# A minibinder interface on an ABC transporter ATP-binding protein

An isoleucine on one of the target's helices sits in the middle of this site, with a pair of phenylalanines to one side and a patch of charged residues to the other. The target is the ATP-binding protein of an ABC transporter from Enterobacterales, and the binder is a helical minibinder of 75 residues. Every structure and binding outcome here comes from computational prediction, and none is measured.

Target sequence: MTATPLLALNHIDFSANGRPILHDVSLTLQPGEFKVITGPSGCGKSTLLKIAASLLEPQRGEILLQGKPLGSYPPEAYRKQVSYSVQTPVLFGNTVRDNLLFPYQIRSDTPDMDRIRRGLMQFGLPLHTLDQRIEDLSGGERQRVALLRNIQYMPQVLLLDEITSALDEHNRTIVHQVISHLNQQQGVAIIWVTHSSDEITQCDNVITLPRLADSDDAEEDGTQPNGEQRHE

Starting binder: SEEEVYRLVERVRRGENVYENILRIMKLLRKMGDVELIEYVLEEAKEILEEQENEIIPVFIDALEELLREVEAAQ

Modelled complex:
């Protein structure tokens, strides 16, 4: 029996300002799978995740979730299932509570306080952290709060963009344990982008993206440079 | 009222109390159930996202799209 991937990116091309970033990139992710993506700086790892999260539109290729094209989903429904977490997150409002309640409040849902309390414990954050102001948090605490915010509505796919790179060893260990739990106990499929040698060598399922060095030479053959719209 | 929604959207565009004002807008839109007003706010939020790098605006957009779908389905 042929298994349908949970997420599939097929023949993805993406260019920014005429510069190729991704060329003919394909990958699949099965339910509950853990996959690591690595590669040289500037090779399009973050771009690939943003495309998978429907935050950027590719010039070519297709994206399927559970075998259905991305365009067949309401945009918000797709993004609820395929969640993207950044390296340096921005916290909202004034307190940790503001951030953890926000996903519920913006939808007029009753907050799942049991999930919030369990998540704080799992992420190594005391319950009184709810009342702390966001400016008083360390970078490691900010990362954990942002990640916990992103999983209040549990996605099927979690896309992690170098979320441990600025963390000390203690906080990195806590985040690894949380992500392992989401993957192994709750069945969340993971794509983990990292430069960390330890994180790469601990996973058998690693994809290395190449750098598209030769494409820059083709851009000078009569092509006028264009700025982004917001640089006018 | 519609006028209050317009006012709050402009405060969000100016970066004024964005977190609080987004929540107030959502409460008003849910209470009013006005598809055309929701569509207006959604388009304004998309313009704000194009003008600014802001991590909260995509969440606002997703909530607006969800609300629009819910209100349309109820009609």

The binder meets the target through its helices 2 and 4. Each variant is made from, and compared with, the reference, meaning the best design so far. All changes are in the binder.

## The polar rim and the central hydrophobic patch

Arg30Trp is expected to weaken binding greatly. Arg30, on binder helix 2, lies against target Arg107 and hydrogen-bonds to Ser108 and the backbone of Ile106. The tryptophan finds no lasting contact, so it probably gives up these interactions for nothing in return.

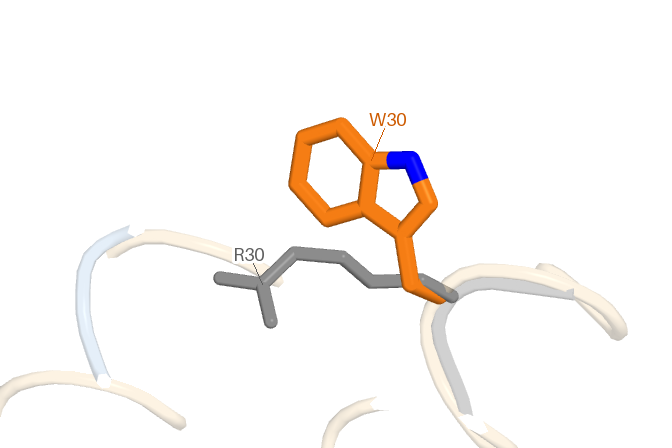
Arg30Trp, with the old binder laid onto the new pose, the old side chain gray and the new one orange; target residues, blue in close-ups, are too distant to appear here. Only one of the repeated predictions is pictured each time, with dashes for its possible hydrogen bonds; only those that persist from model to model count as bonds in the text.

The variant combining Arg30Trp and Asp62Glu is predicted to bind far less tightly than the reference. Trp30 now touches target Ser108, still without hydrogen bonds. On helix 4, the longer acid at position 62 moves its salt bridge from target Arg79 to Arg107, an exchange that does not rescue the design.

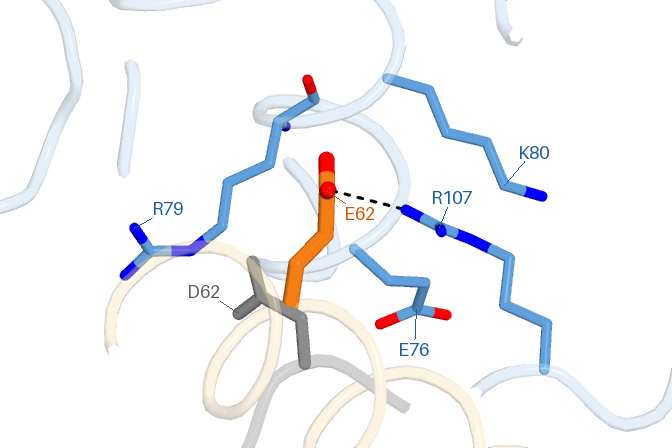
Asp62Glu with target Glu76, Arg79, Lys80 and Arg107.

The point about Ile56Ala is that it leaves the modelled interaction about the same. This helix 4 position rests on target Phe92 and Phe102 with either side chain, which suggests that isoleucine's extra bulk adds little. The change is not kept.

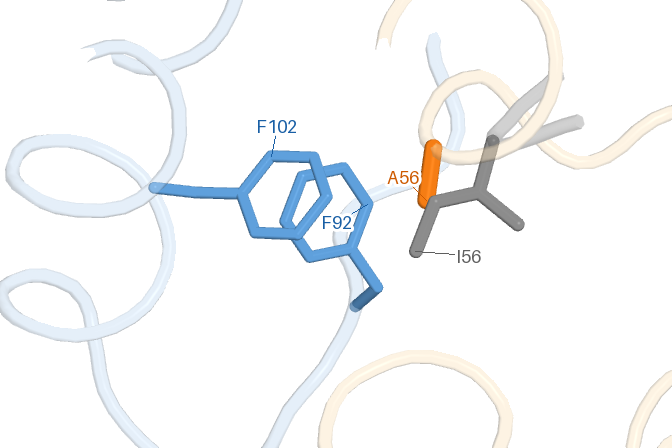
Ile56Ala with target Phe92 and Phe102.

Leu23His with Met26Phe makes predicted binding much weaker. On helix 2, Leu23 covers target Phe102, Gln105 and Ile106, whereas histidine loses Ile106. Phe26 takes up contact with that isoleucine, and binder Arg30 loses its hydrogen bond to the Ile106 backbone. A polar ring on a hydrophobic surface or crowding by the phenylalanine could be responsible.

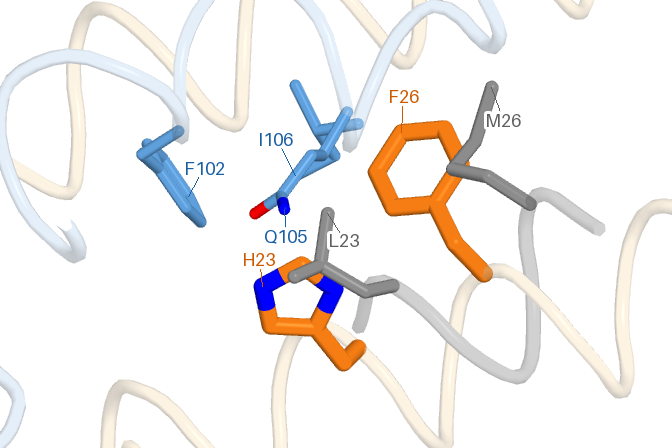
Leu23His and Met26Phe with target Phe102, Gln105 and Ile106.

Tyr19His is expected to leave binding roughly unchanged. Histidine at this helix 2 position still lies on target Phe92, Gly93, Asp98 and Phe102, but lacks tyrosine's hydrogen bond to Gln105. That bond appears dispensable, and the starting design remains the reference.

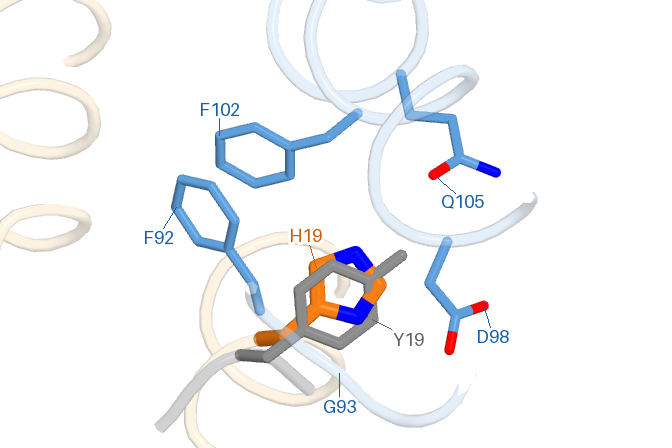
Tyr19His with target Phe92, Gly93, Asp98, Phe102 and Gln105.

With Glu20Tyr and Leu23Trp, the modelled complex is far less tight than the reference. Tyr20 gains a hydrogen bond to target Asn94, but Trp23 only grazes Gln105 and gives up leucine's contacts with Phe102 and Ile106. The large ring may fit poorly where leucine nestles, although the two changes are not tested separately.

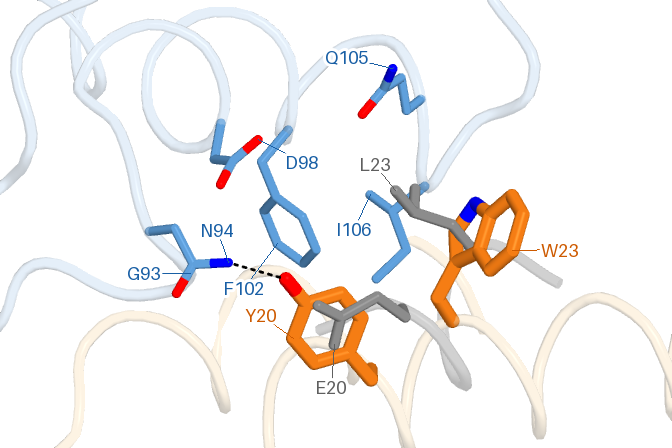
Leu23Trp and Glu20Tyr with target Gly93, Asn94, Asp98, Phe102, Gln105 and Ile106.

## Helix 4 and its neighbors on helix 2

Taken together, Glu20Ser, Ala63Met and Glu65Tyr weaken the predicted interaction. Position 20 has little contact before or after, and Met63 extends from target Ile106 to Arg107. Tyr65 gives up glutamate's salt bridge with target Arg79, while binder Glu66 loses its own with Arg107. The lost charge pairing plausibly outweighs the added packing.

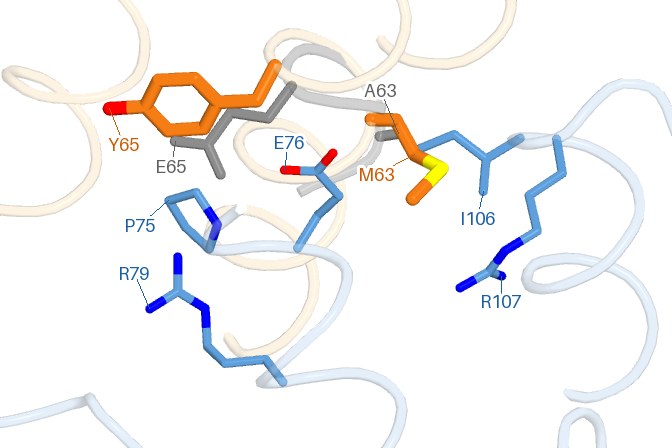
Glu65Tyr and Ala63Met with target Pro75, Glu76, Arg79, Ile106 and Arg107.

The combination of Glu55Phe, Asp62Trp and Glu66Arg makes computed binding much weaker. Phe55 touches target Val90 and Arg149, but loses glutamate's hydrogen bond to the Val90 backbone. Trp62 lies against target Arg79 with no salt bridge. Arg66 pairs with target Asp109, yet puts a positive charge beside Arg107, the former partner of Glu66. With three acids removed at once, no single change can take the blame.

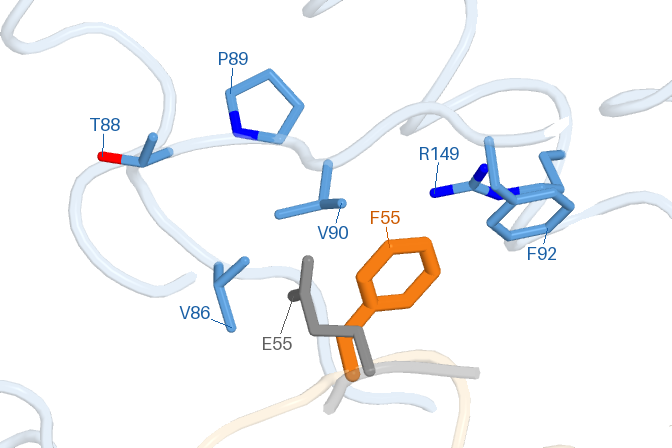
Glu55Phe with target Val86, Thr88, Pro89, Val90, Phe92 and Arg149.

Tyr19Asn with Ile56Val is expected to weaken binding. Both new side chains still reach target Phe92 and Phe102, but position 19 loses Gly93, Asp98 and Gln105, and binder Glu66 loses its salt bridge to target Arg107. One possible cost is placing asparagine's polar amide against the aromatic rings.

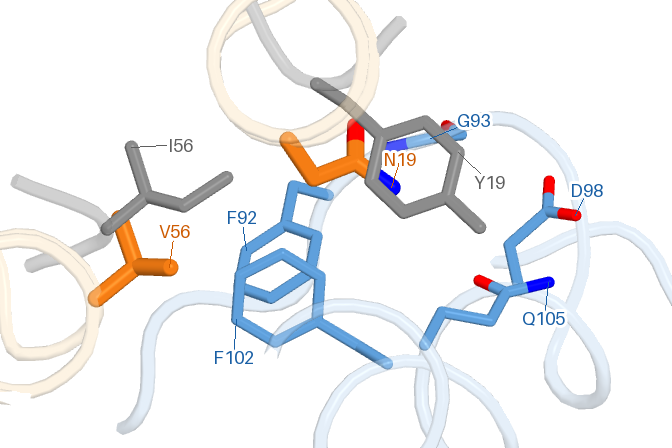
Tyr19Asn and Ile56Val with target Phe92, Gly93, Asp98, Phe102 and Gln105.

The variant carrying Arg30Ala and Arg69Tyr is predicted to bind far less tightly than the reference. It loses the hydrogen bonds of Arg30 and the salt bridge from Arg69 to target Glu76, and the binder docks differently. Ala30 now faces target Phe92 and Phe102, while Tyr69 settles near Leu55 and Arg79 and hydrogen-bonds to the Val82 backbone. The two arginines may together help set the original orientation.

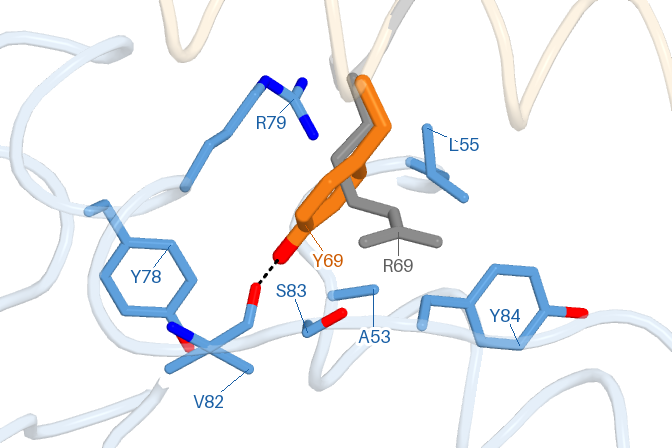
Arg69Tyr, with the old binder laid onto the new pose, beside target Ala53, Leu55, Tyr78, Arg79, Val82, Ser83 and Tyr84.

The thing to know about Arg30Lys with Asp62Pro is that it greatly weakens the modelled interaction. Lysine keeps the charge but only brushes target Arg107 and Ser108, without arginine's hydrogen bonds. Pro62 loses the salt bridge to target Arg79 and, lacking a backbone NH, may also disturb helix 4. The reference is still the starting design.

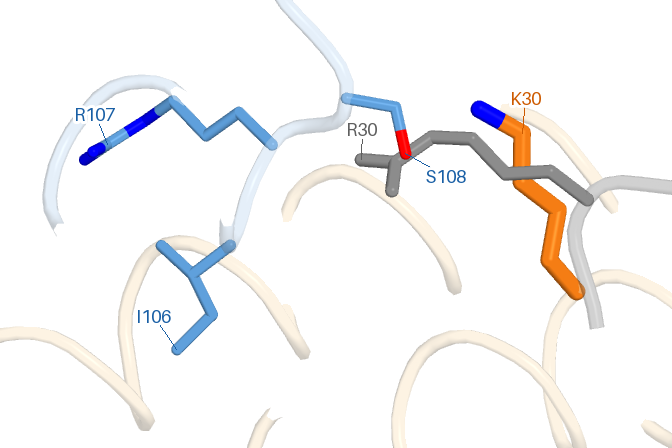
Arg30Lys with target Ile106, Arg107 and Ser108.

## Around target Phe102 and Ile106

Val59Leu makes predicted binding stronger, and this variant becomes the reference. Valine at this helix 4 position touches target Phe102 and Ile106, whereas leucine touches only Phe102, so the contacts alone do not explain the gain. Leucine may fit the ring better, and it is generally more comfortable in a helix than the β-branched valine.

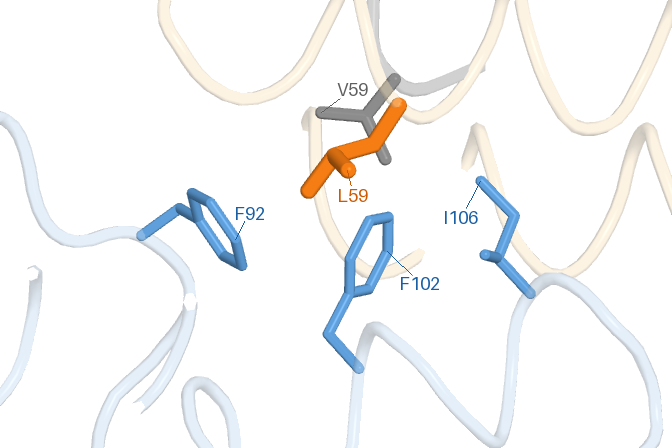
Val59Leu with target Phe92, Phe102 and Ile106.

Tyr19Ala is expected to leave binding about level with the new reference. Alanine keeps contact with target Phe92 and Phe102 while losing Gly93, Asp98 and the hydrogen bond to Gln105. A small nonpolar side chain seems sufficient here, but the reference stays as it is.

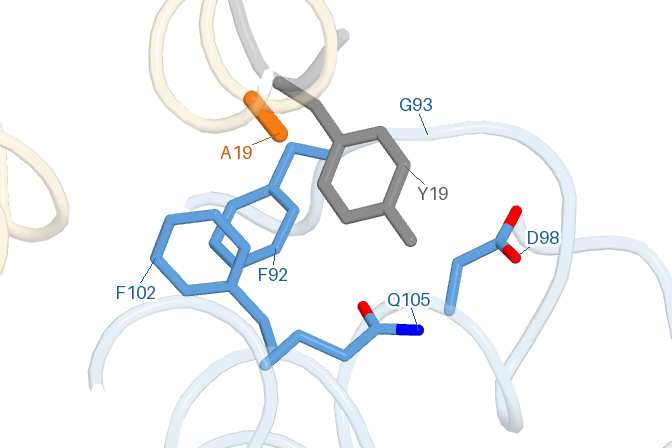
Tyr19Ala with target Phe92, Gly93, Asp98, Phe102 and Gln105.

The Met26Ile variant is predicted to bind less tightly than the reference. Methionine only grazes target Ile106, whereas isoleucine packs against it, and binder Arg30 loses its hydrogen bond to that residue's backbone. The same loss accompanies Phe26 earlier, suggesting that a branched or ringed side chain here disturbs the local fit of helix 2.

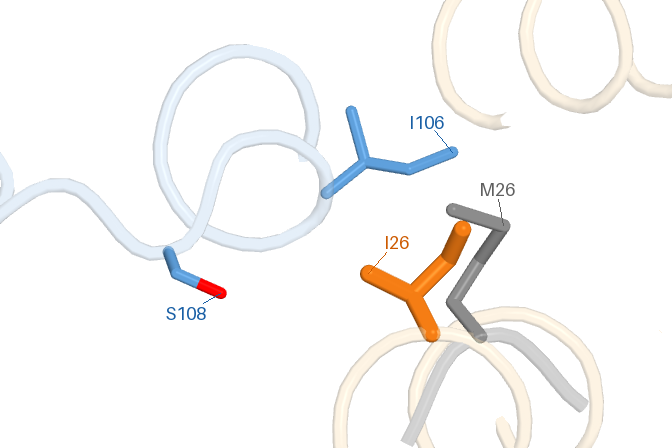
Met26Ile with target Ile106 and Ser108.

As a set, Arg30Phe, Pro58Ile and Arg69Asp leave the computed interaction about the same, and are not kept. Phe30 lies on target Arg107 and Ser108 without hydrogen bonds, and Ile58 touches target Leu55 as proline does. Asp69 replaces a salt bridge to target Glu76 with a like charge. The contacts do not explain why these losses are tolerated, but the result shows that neither arginine is indispensable in every background.

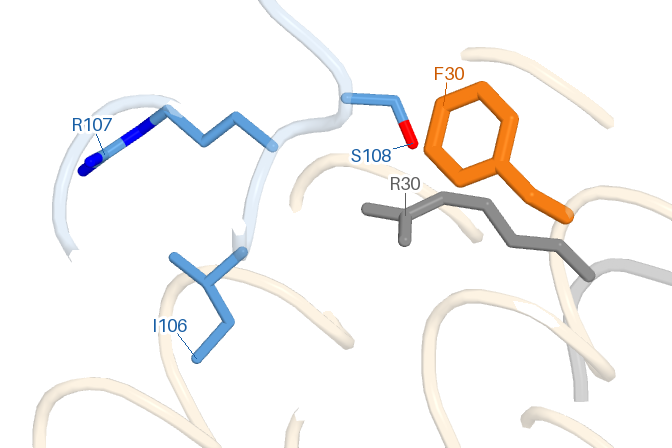
Arg30Phe with target Ile106, Arg107 and Ser108.

Combining Tyr19Ala, Glu43Asp and Ile56Ala makes predicted binding stronger, and all three changes enter the reference. Both alanines retain contact with target Phe92 and Phe102, while position 43, on helix 3, has no lasting target contact with either acid. Each alanine is about neutral alone, although Ile56Ala is tested singly only in the starting design. Trimming both may let the helices settle better on the rings, but a contribution from Asp43 cannot be excluded.

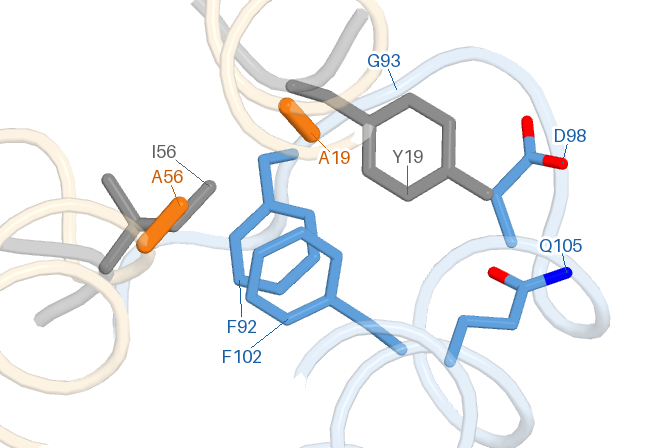
Tyr19Ala and Ile56Ala with target Phe92, Gly93, Asp98, Phe102 and Gln105.

## Around target Glu76 and Arg79

Glu65Arg is expected to leave binding essentially unchanged, and is not kept. Arginine stays against target Pro75, and the charge reversal removes both a salt bridge with Arg79 and a repulsion from Glu76. These effects may roughly cancel.

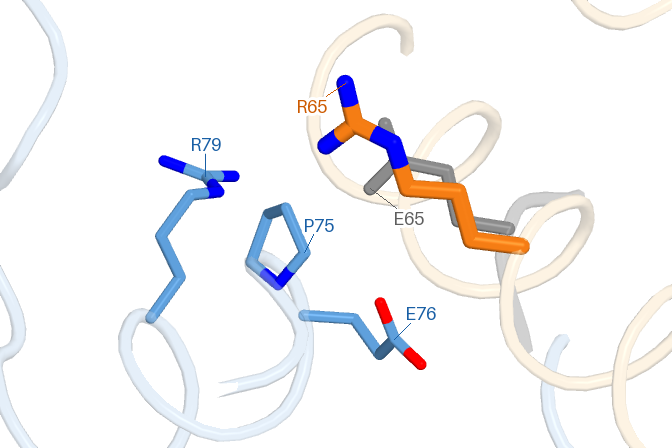
Glu65Arg with target Pro75, Glu76 and Arg79.

With Pro58Met and Asp62Trp, the modelled complex is tighter than the reference, and both changes are kept. Met58 reaches target Leu55, which proline does not consistently touch in the reference. Trp62 gives up the salt bridge to target Arg79 but spreads across Glu76, Arg79, Lys80, Arg107 and Tyr153, and hydrogen-bonds to the Glu76 backbone. Binder Glu53 also gains a salt bridge with target Lys50.

The long stems of charged residues can offer an indole ring a good packing surface. Context appears to matter, since Trp62 touches only Arg79 in the earlier variant with Phe55 and Arg66. Neither change is tested alone, so the gain belongs to the pair.

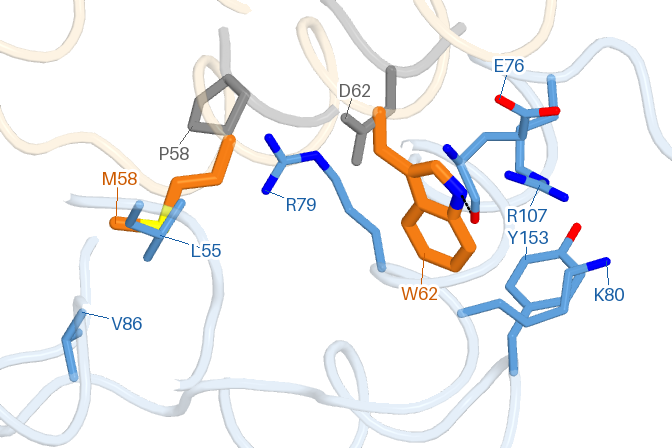
Asp62Trp and Pro58Met with target Leu55, Glu76, Arg79, Lys80, Val86, Arg107 and Tyr153.

## The whole interface

The best design carries Tyr19Ala, Glu43Asp, Ile56Ala, Pro58Met, Val59Leu and Asp62Trp. It is predicted to bind far better than the starting design, and its interface is modelled with confidence.

Final binder: SEEEVYRLVERVRRGENVAENILRIMKLLRKMGDVELIEYVLDEAKEILEEQENEAIMLFIWALEELLREVEAAQ

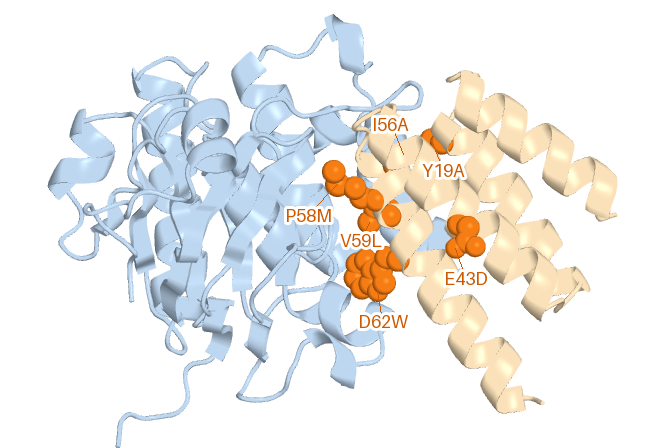
The whole final complex, with the target pale blue, the binder pale orange and the side chains that differ from the start as orange spheres.

The predictions favor a hydrophobic center of modestly sized side chains over target Phe92, Phe102 and Ile106. In the binder, that means leucine at 23 and 59, supported by Ile22, Phe60 and Ala63, with alanine sufficient at 19 and 56. Larger side chains are favored beside this center, as the pair of Met58 against target Leu55 and Trp62 among the residues around target Arg79.

At the rim, the favored binder keeps Arg30 for hydrogen bonds to target Ile106 and Ser108, although phenylalanine is tolerated in one combination. It also keeps acids at 53, 55 and 66, facing target Lys50, Arg149 and Arg107 respectively. Binder position 65 accepts either charge.

The predictions disfavor tryptophan at 30 and isoleucine at 26. On the less direct evidence of combined changes, they also argue against histidine or tryptophan at 23, asparagine at 19, proline at 62, and giving up the salt bridges to target Arg79 and Arg107 together.